# How a Helical Minibinder Meets a Tyrosine-Rich Surface

The surface covered here is built from strands and loops, with many aromatic side chains and, between them, polar groups and exposed backbone. It belongs to the target, a DUF1566 domain-containing protein from Gammaproteobacteria; the binder is an 80-residue helical minibinder. The complexes are computer models, and each verdict on binding is a prediction drawn from them, not a measurement.

Target sequence: MTSRSVFSFMVGMLLLASASAQTITPNITNEWPNERYTDHNDGTVTDTATGLMWAKCSLGQTGADCSTGSATTMYWQAALEAASNATLAGHSDWRLPNIKELTSLAALDRYSPAINSTVFPNTPSSFFWSSSPDASSSFGAWGVNFNYGYNSGYILRSGDNRVRLVRSSQ

Starting binder sequence: DNSELMFIFDMAFQEREKKYPDEKMTADEAVEFFRKVIKENGLDVSEERIEKFREILEAAGKEKYSKDELMLALRDLVNQ

Backbone model:
């Protein structure tokens, strides 16, 4: 009854759920295949469709499968600061993605989570912050819901949401 | 806008699930809930769109729909 057994029973779904919980939606072309991404095996992934480099794990998670630690939640201003202060894989130019960049990761042919979970394993099925403020309000900012792959500017800046780091490579 | 519809419905369904955990809805019940959420939030959603939502659910052919199935139907609607 080691940690593996606890994974199997406690969440029923934690480790095996991350691989088996992602549900494919049959009527949408897979524009997020494994081949689109280059895993550098140093905690970073390049999306060849956009040229952007992403942290493989959500902020707060580590390891090759992102199973160590947990994805940190924080309010919007804290997310901006945490991203700008991050050092990962020898880079210090990490940032919070803008809404267009973050939306490009949302894989609409699947859900729970709506992301390529082979490339970005153990991604929470929750909101992630973008750096884009909601221009129509003083209290909202844009994010992407990775449970269903939609974006929204209705997310209160005071709310706690997750972070995936991005940088412009090259 | 369409992203606001997705967000508001997602939040409303999560609130409903707190009161009625794992309770599925028929297409009629889902449409009624959709109308209720629209009204309560002052959203501008046409009857044509509400009818399209019903058509998406009926095309799936299930007796009852989970929260996830309803959210995916709404996503189909807003991406049309």
């Amino acid at each position: 009854m080691t940690s593996r057994s606890v994974f199997s029973f406690m969440v029923g779904m934690l480790l095996l759920a991350s691989a088996s919980a992602q549900t494919i939606t049959p009527n949408i072309t897979n524009e997020w295949p494994n081949e689109r991404y280059t895993d550098h095996n140093d905690g970073t992934v390049t999306d060849t469709a956009t040229g952007l480099m992403w942290a493989k794990c959500s902020l707060g998670q580590t390891g090759a499968d992102c199973s160590t630690g947990s994805a940190t939640t924080m309010y919007w201003q804290a997310a901006l600061e945490a991203a700008s202060n991050a050092t990962l894989a020898g880079h210090s130019d990490w940032r919070l993605p803008n809404i267009k960049e973050l939306t490009s990761l949302a894989a609409l042919d699947r859900y729970s989570p709506a992301i390529n979970s082979t490339v970005f394993p153990n991604t929470p099925s929750s909101f992630f912050w973008s750096s884009s403020p909601d221009a129509s309000s003083s209290f909202g900012a844009w994010g992407v819901n990775f449970n269903y792959g939609y974006n929204s500017g209705y997310i209160l800046r005071s709310g706690d949401n997750r972070v995936r780091l991005v940088r412009s490579s090259q | 806008d369409n992203s606001e519809l997705m967000f508001i419905f997602d939040m409303a369904f999560q609130e409903r699930e707190k009161k009625y955990p794992d309770e599925k809805m028929t297409a009629d019940e889902a449409v009624e809930f959709f109308r209720k959420v629209i009204k309560e939030n002052g959203l501008d959603v046409s009857e044509e769109r509400i009818e399209k939502f019903r058509e998406i659910l009926e095309a799936a052919g299930k007796e009852k729909y989970s929260k996830d199935e309803l959210m995916l139907a709404l996503r189909d609607l807003v991406n049309q």

In the starting model, two binder helices touch the target. On helix 1, E4 hydrogen-bonds to target Y154, M6 packs on Y150, F7 sits among F127, S152 and Y154, and D10 hydrogen-bonds to N145 and Y150. On helix 4, D68 hydrogen-bonds to Y148 and packs on Y111, M71 packs on Y148, L72 packs on Y111, and R75 reaches the loop at L108. Each variant alters the best design so far, and its swaps are kept only if the prediction improves.

## Charges facing the strands and loops

The first variant combines D10R and R75K. Binder D10 hydrogen-bonds to target N145 and Y150 and packs on Y148 and Y150; R75 packs on L108 and hydrogen-bonds to the backbone of L108 and Y148. The pair is predicted to be severely harmful, and the modelling finds no reliable placement for the binder. R10 reverses the charge beside N145 and Y150, which may matter, but the two swaps cannot be separated. Neither is kept.

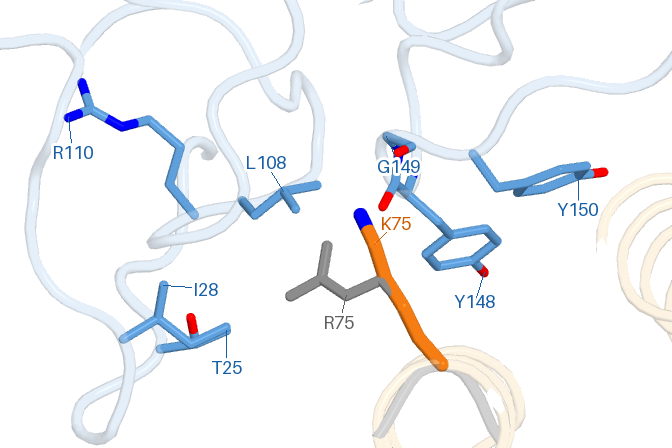
R75K near target L108, R110 and Y148, with the variant laid onto the earlier design's pose; the old side chain is gray, the new one orange and the target's residues blue. The close-ups each come from a single predicted structure, whose polar contacts are dashed; the text counts only contacts that most of the models share.

The next variant pairs E4Y with D10M. E4 hydrogen-bonds to and packs on target Y154, while D10 has the contacts just described. Together they are expected to hurt binding badly, and both are dropped. Y4 still packs on Y154 and M10 on Y150, but the hydrogen bonds of both old side chains are gone. The binder also shifts, and F7 loses F127 and S152. Losing two acids that bonded to the target is a plausible cause.

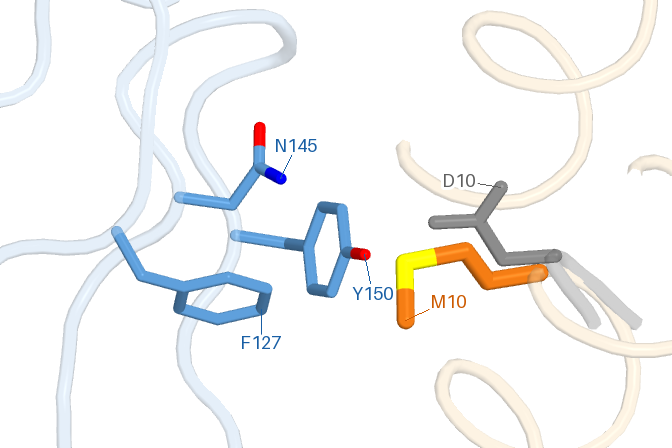
D10M near target F127, N145 and Y150, with the old binder laid onto the new pose.

## Away from the contact surface

R49E, on helix 3, and S66D, in a loop, come next. Neither old residue has a steady contact with the target. The variant is predicted to be helpful, and both swaps carry forward. The new side chains touch nothing on the target either, but the binder shifts: F7 now also packs on Y150, and R75 gains a hydrogen bond to the backbone of R110, while D68 no longer packs on Y148. How the swaps cause this is not visible in the contacts.

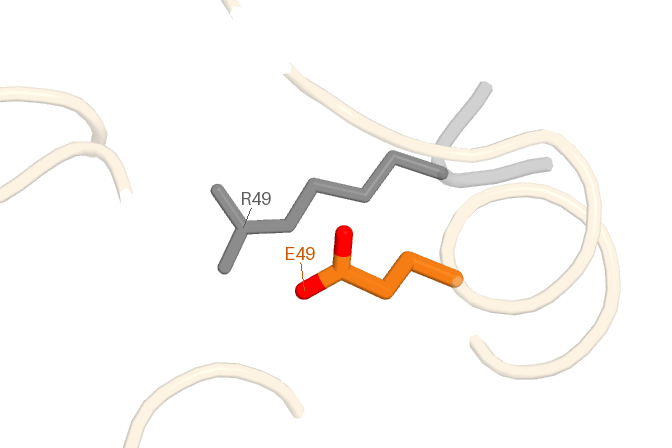
R49E on the binder, with no target residue close enough to be drawn.

V37T and I38V sit side by side on helix 2, and neither original residue steadily touches the target. This variant, too, is expected to help, so both swaps join the best design so far. T37 and V38 make no steady target contact, and the contacts do not explain the gain.

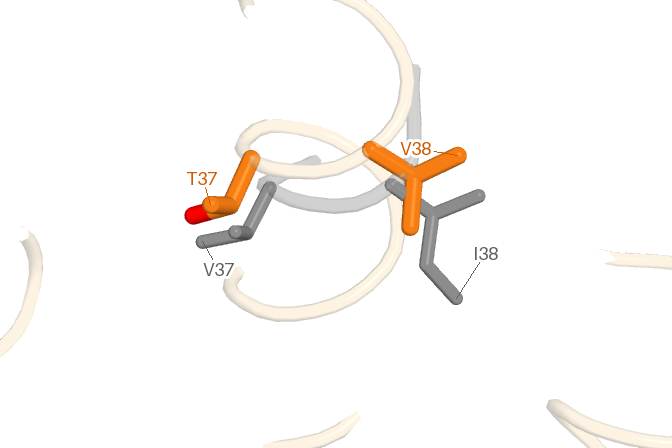
V37T and I38V on the binder, with no target residue close enough to be drawn.

## The aromatic patch and the L108 loop

F7L and R75M are tried together. F7 packs on target F127, Y150, S152 and Y154; R75 packs on L108 and hydrogen-bonds to the backbone of L108, R110 and Y148. The variant is predicted to destabilize the complex strongly, and it is set aside. L7 keeps F127 and Y154 and adds I155, while M75 packs on Y150 instead. E4 also loses its contacts with S152 and G153. Methionine cannot replace arginine's charge or hydrogen bonds, a likely part of the damage.

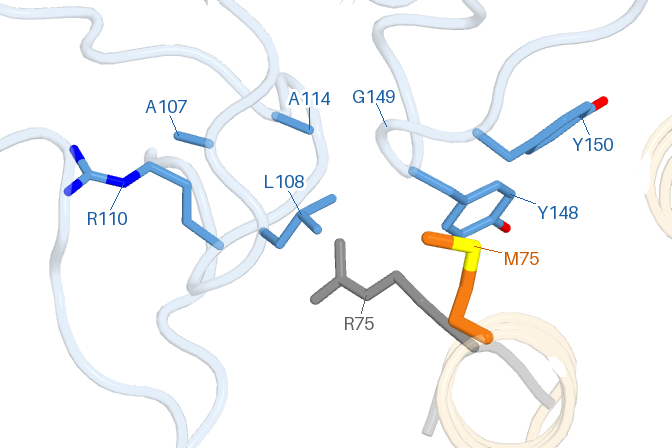
R75M near target L108, R110, Y148 and Y150.

Another variant joins M6R to K67F. M6 packs on target Y150, and K67 packs on Y148. The prediction is heavily unfavorable: no dependable arrangement of the complex emerges, and the best design so far stands. One possible reason is that R6 puts a charge where an uncharged side chain had met an aromatic ring, though K67F may share the blame.

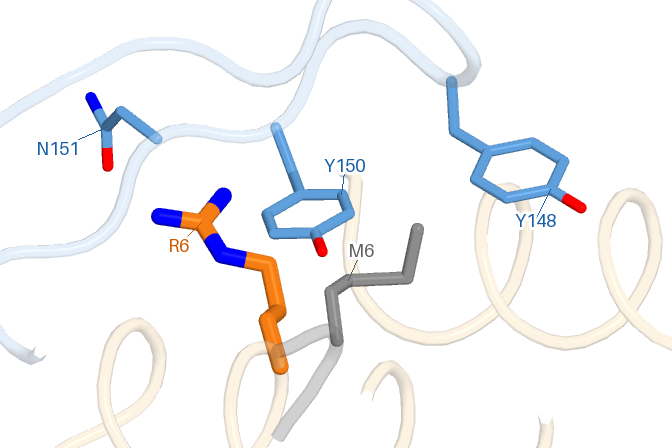
M6R near target Y148, Y150 and N151, with the variant laid onto the earlier design's pose.

M71Q and R75T both alter helix 4. M71 packs on target Y148; R75 holds the backbone of L108, R110 and Y148. This variant is expected to hurt greatly and is rejected, again without a trustworthy placement. Threonine is too short and uncharged to stand in for arginine, while Q71 brings a polar group to the tyrosine; which matters more is unresolved.

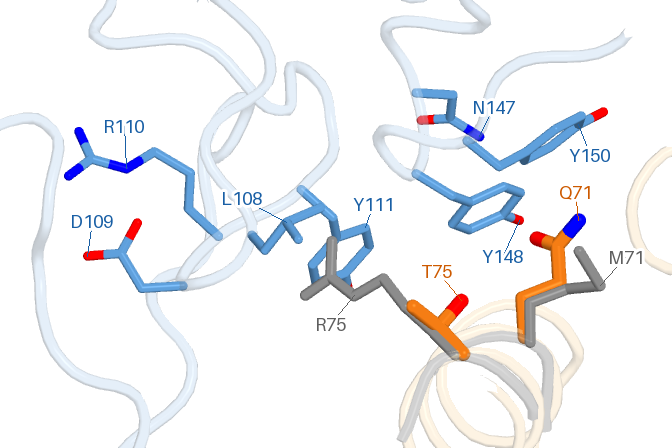
R75T and M71Q near target L108, R110, Y111 and Y148, with the variant laid onto the earlier design's pose.

## Acid length and the end of helix 4

E4D and D10E keep both negative charges but change side-chain length. E4 hydrogen-bonds to target S152 and the backbone of G153, packing on S152 and Y154; D10 hydrogen-bonds to N145 and Y150. The pair is predicted to be very harmful, so both original acids stay. D4 keeps only its packing on Y154, whereas E10 retains both hydrogen bonds. The shorter reach of aspartate at position 4 may explain part of the loss.

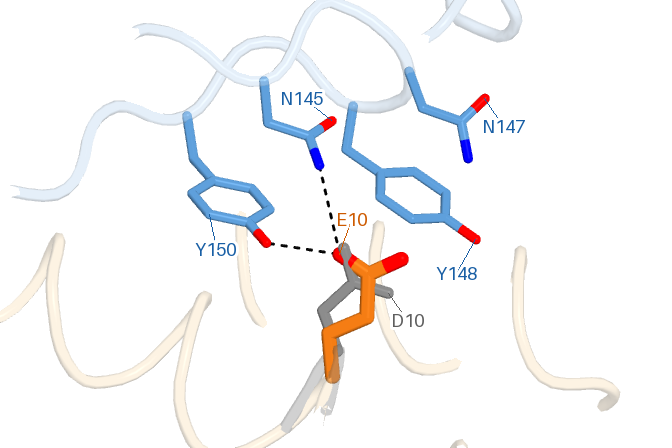
D10E near target N145, Y148 and Y150.

R75N comes with N79V. R75 makes its usual bonds to the L108 loop and Y148, while N79 only grazes L108. The variant is predicted to destabilize the complex by a wide margin, with no convincing binding arrangement, and is discarded. Asparagine is polar but shorter than arginine and uncharged, which probably counts against it; the part played by V79 is unknown.

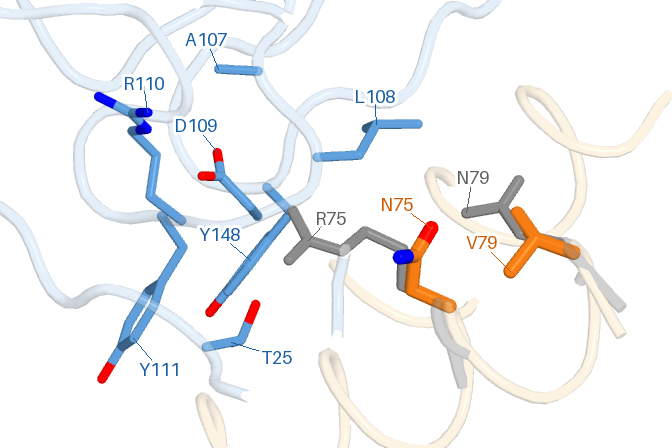
R75N and N79V near target L108, R110, Y111 and Y148, with the variant laid onto the earlier design's pose.

## The F127 corner

Here F7L returns with D22G. F7 packs on target F127, Y150, S152 and Y154, while loop residue D22 has no steady target contact. The variant is predicted to be harmful, and the best design so far is unchanged. L7 still meets all four of those residues and adds I155, but the binder shifts and E4 loses S152 and G153. Leucine lacks phenylalanine's aromatic ring, which may weaken the fit, although D22G could also contribute.

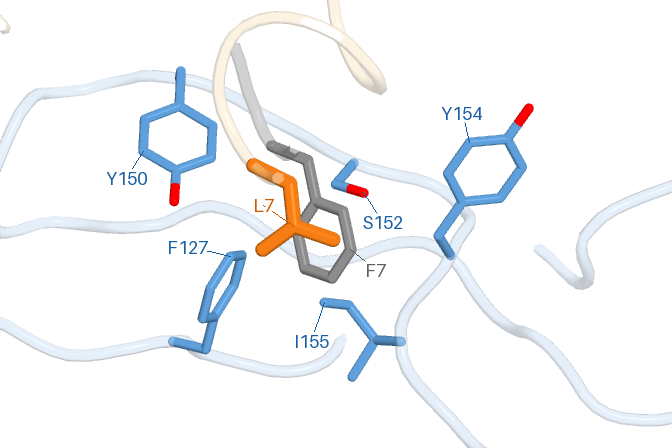
F7L near target F127, Y150, S152 and Y154.

F7L is next combined with M71A. F7 fills the same aromatic corner, and M71 packs on target Y148. The predicted harm is large, and neither swap is kept. L7 now only brushes Y150, A71 still touches Y148, and E4 again loses S152 and G153. Both new side chains are smaller than the old ones, so lost packing is a reasonable inference.

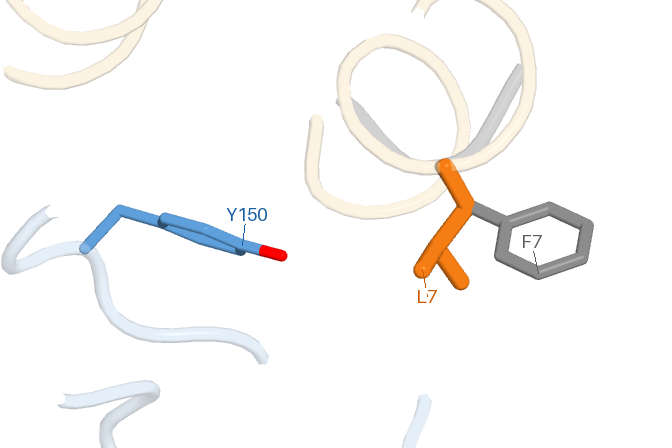
F7L near target Y150, with the old binder laid onto the new pose.

## From the start of helix 1 to the L108 loop

S3A is paired with R75N. S3 lightly touches target W142, Y150 and N151; R75 bonds to the backbone of L108, R110 and Y148. The variant is expected to be badly detrimental, yields no reliable placement, and goes no further. As before, N75 lacks arginine's length and charge, the likelier problem given how little S3 touches, though S3A is not tested alone.

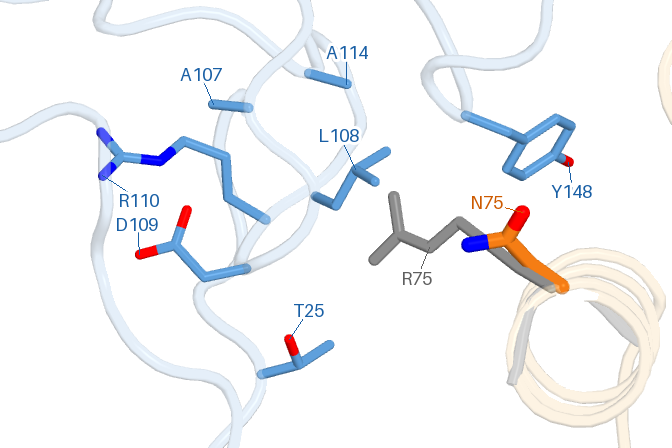
R75N near target L108, R110 and Y148, with the variant laid onto the earlier design's pose.

L72A and R75I both trim helix 4. L72 packs on target Y111, and R75 makes its backbone hydrogen bonds. The pair is predicted to hurt severely and is not adopted. A72 still packs on Y111 and I75 packs on Y148, but arginine's hydrogen bonds vanish, as do E4's contacts with S152 and G153. Isoleucine offers only nonpolar contact where arginine bonded to backbone, a probable factor.

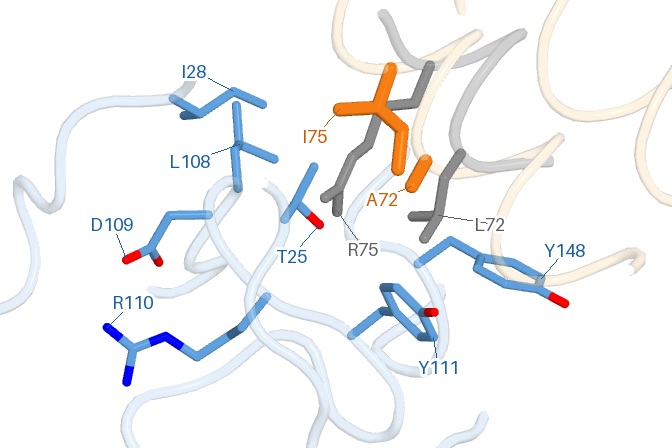
R75I and L72A near target L108, R110, Y111 and Y148.

D68N and R75M follow. D68 packs on target Y111 and hydrogen-bonds to Y148; R75 again holds the loop backbone. The variant is predicted to be strongly destabilizing, and the original pair remains. N68 keeps the hydrogen bond and packs on both tyrosines, while M75 moves to Y150 and loses the loop. The contacts therefore point toward R75M, without clearing D68N.

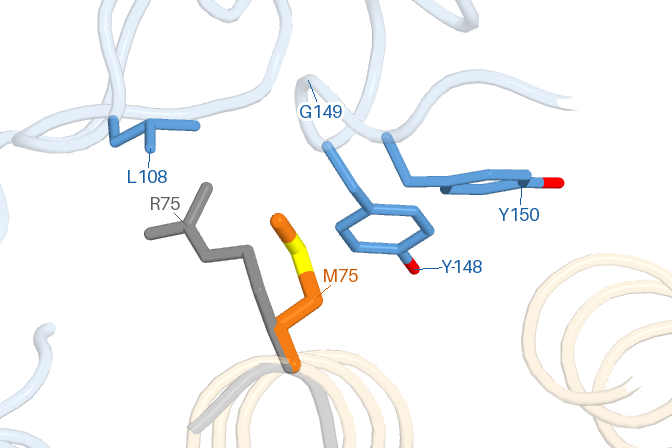
R75M near target L108, Y148 and Y150, with the old binder laid onto the new pose.

## Around W142 and Y111

S3N and E4V change neighbors on helix 1. S3 grazes target W142, Y150 and N151; E4 hydrogen-bonds to S152 and the backbone of G153. The variant is expected to hurt, and both swaps are left out. N3 gains a hydrogen bond to N151, but V4 keeps only packing on Y154. Valine cannot make the side-chain hydrogen bonds of glutamate, which may outweigh the new one.

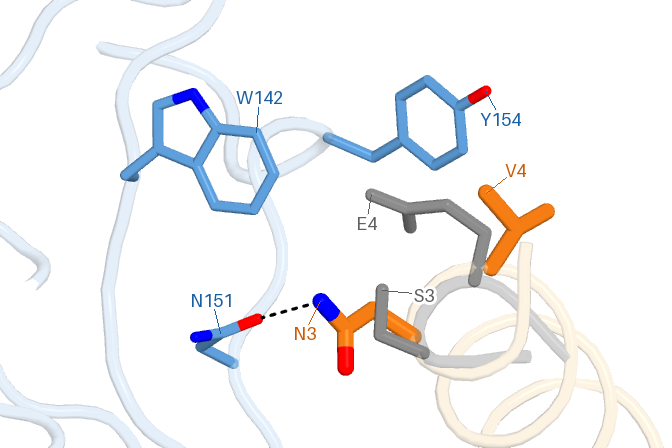
E4V and S3N near target W142, N151 and Y154, with the old binder laid onto the new pose.

S3L and L72W both add bulk. S3 has only its light contacts, and L72 packs on target Y111. The prediction is markedly worse, so both are dropped. L3 barely meets N151, while W72 spreads over T25, D109, R110 and Y111. More contact does not help here; tryptophan may simply be too large for this spot, though S3L is a second suspect.

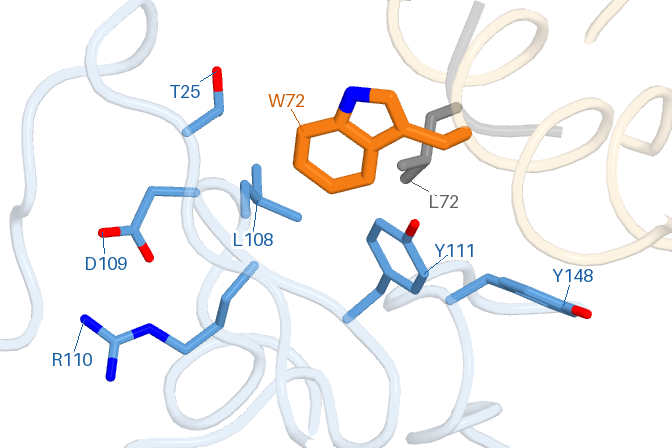
L72W near target T25, D109, R110 and Y111.

## Behind the interface and at its rim

F13L on helix 1 and E51Q on helix 3 change residues with no steady target contact. The variant is predicted to stabilize the complex, and both swaps are carried forward. L13 and Q51 do not touch the target either. Elsewhere, K67 gains a hydrogen bond to target Y148, but the contacts do not show how the swaps produce it.

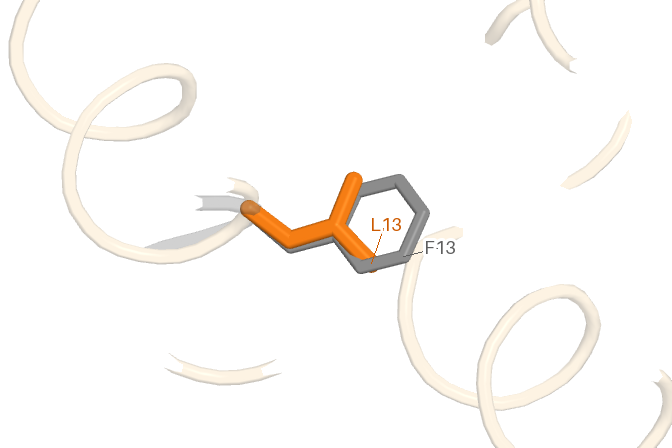
F13L on the binder, with no target residue close enough to be drawn.

S3T and K67V return to the rim. S3 lightly touches target W142 and N151, and K67 hydrogen-bonds to Y148. Together they are predicted to be harmless, with essentially no change, so the best design so far is retained. T3 packs on W142, while V67 barely reaches Y148. A small gain in packing may offset the lost hydrogen bond.

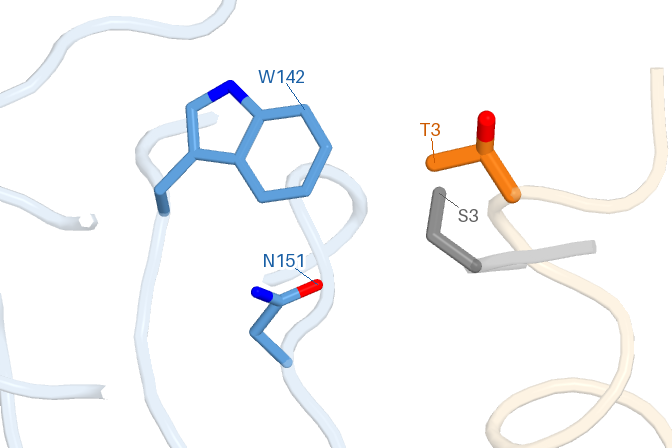
S3T near target W142 and N151.

## The complete interface

The overall best is the design carrying R49E, S66D, V37T, I38V, F13L and E51Q. It is predicted to be a large improvement on the start.

Final binder sequence: DNSELMFIFDMALQEREKKYPDEKMTADEAVEFFRKTVKENGLDVSEEEIQKFREILEAAGKEKYDKDELMLALRDLVNQ

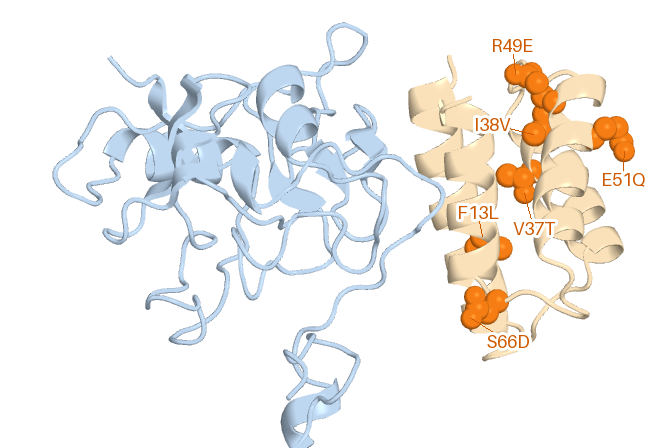
The whole final complex, with the target pale blue, the binder pale orange and the side chains that differ from the start shown as orange spheres.

## What this target wants from a binder

The predictions favor arginine at binder position 75, where its side chain bonds to the backbone of target L108, R110 and Y148. Lysine, methionine, threonine, asparagine and isoleucine all appear in strongly unfavorable variants. Each had a partner swap, but the pattern is consistent.

On helix 1, they favor glutamate at 4, to reach S152 and G153, and aspartate at 10, beside Y148 and Y150. Avoid losing the acid at either; even exchanging their lengths, tested only jointly, is costly. Position 7 favors phenylalanine over leucine against F127, Y150, S152 and Y154.

Methionines at 6 and 71 and leucine at 72 suit the tyrosines at 150, 148 and 111. Arginine at 6, glutamine or alanine at 71, and alanine or tryptophan at 72 all occur in harmful pairs, so charge, polarity or a marked change in size is risky there, though none is isolated. D68 is worth keeping, but the evidence against asparagine is weak.

Positions 3 and 67 look more forgiving, since threonine and valine there are jointly harmless. Finally, every predicted gain comes from swaps outside the contact surface. The predictions favor keeping the contacting side chains and exploring the residues behind them, even where the contacts cannot say why a swap helps.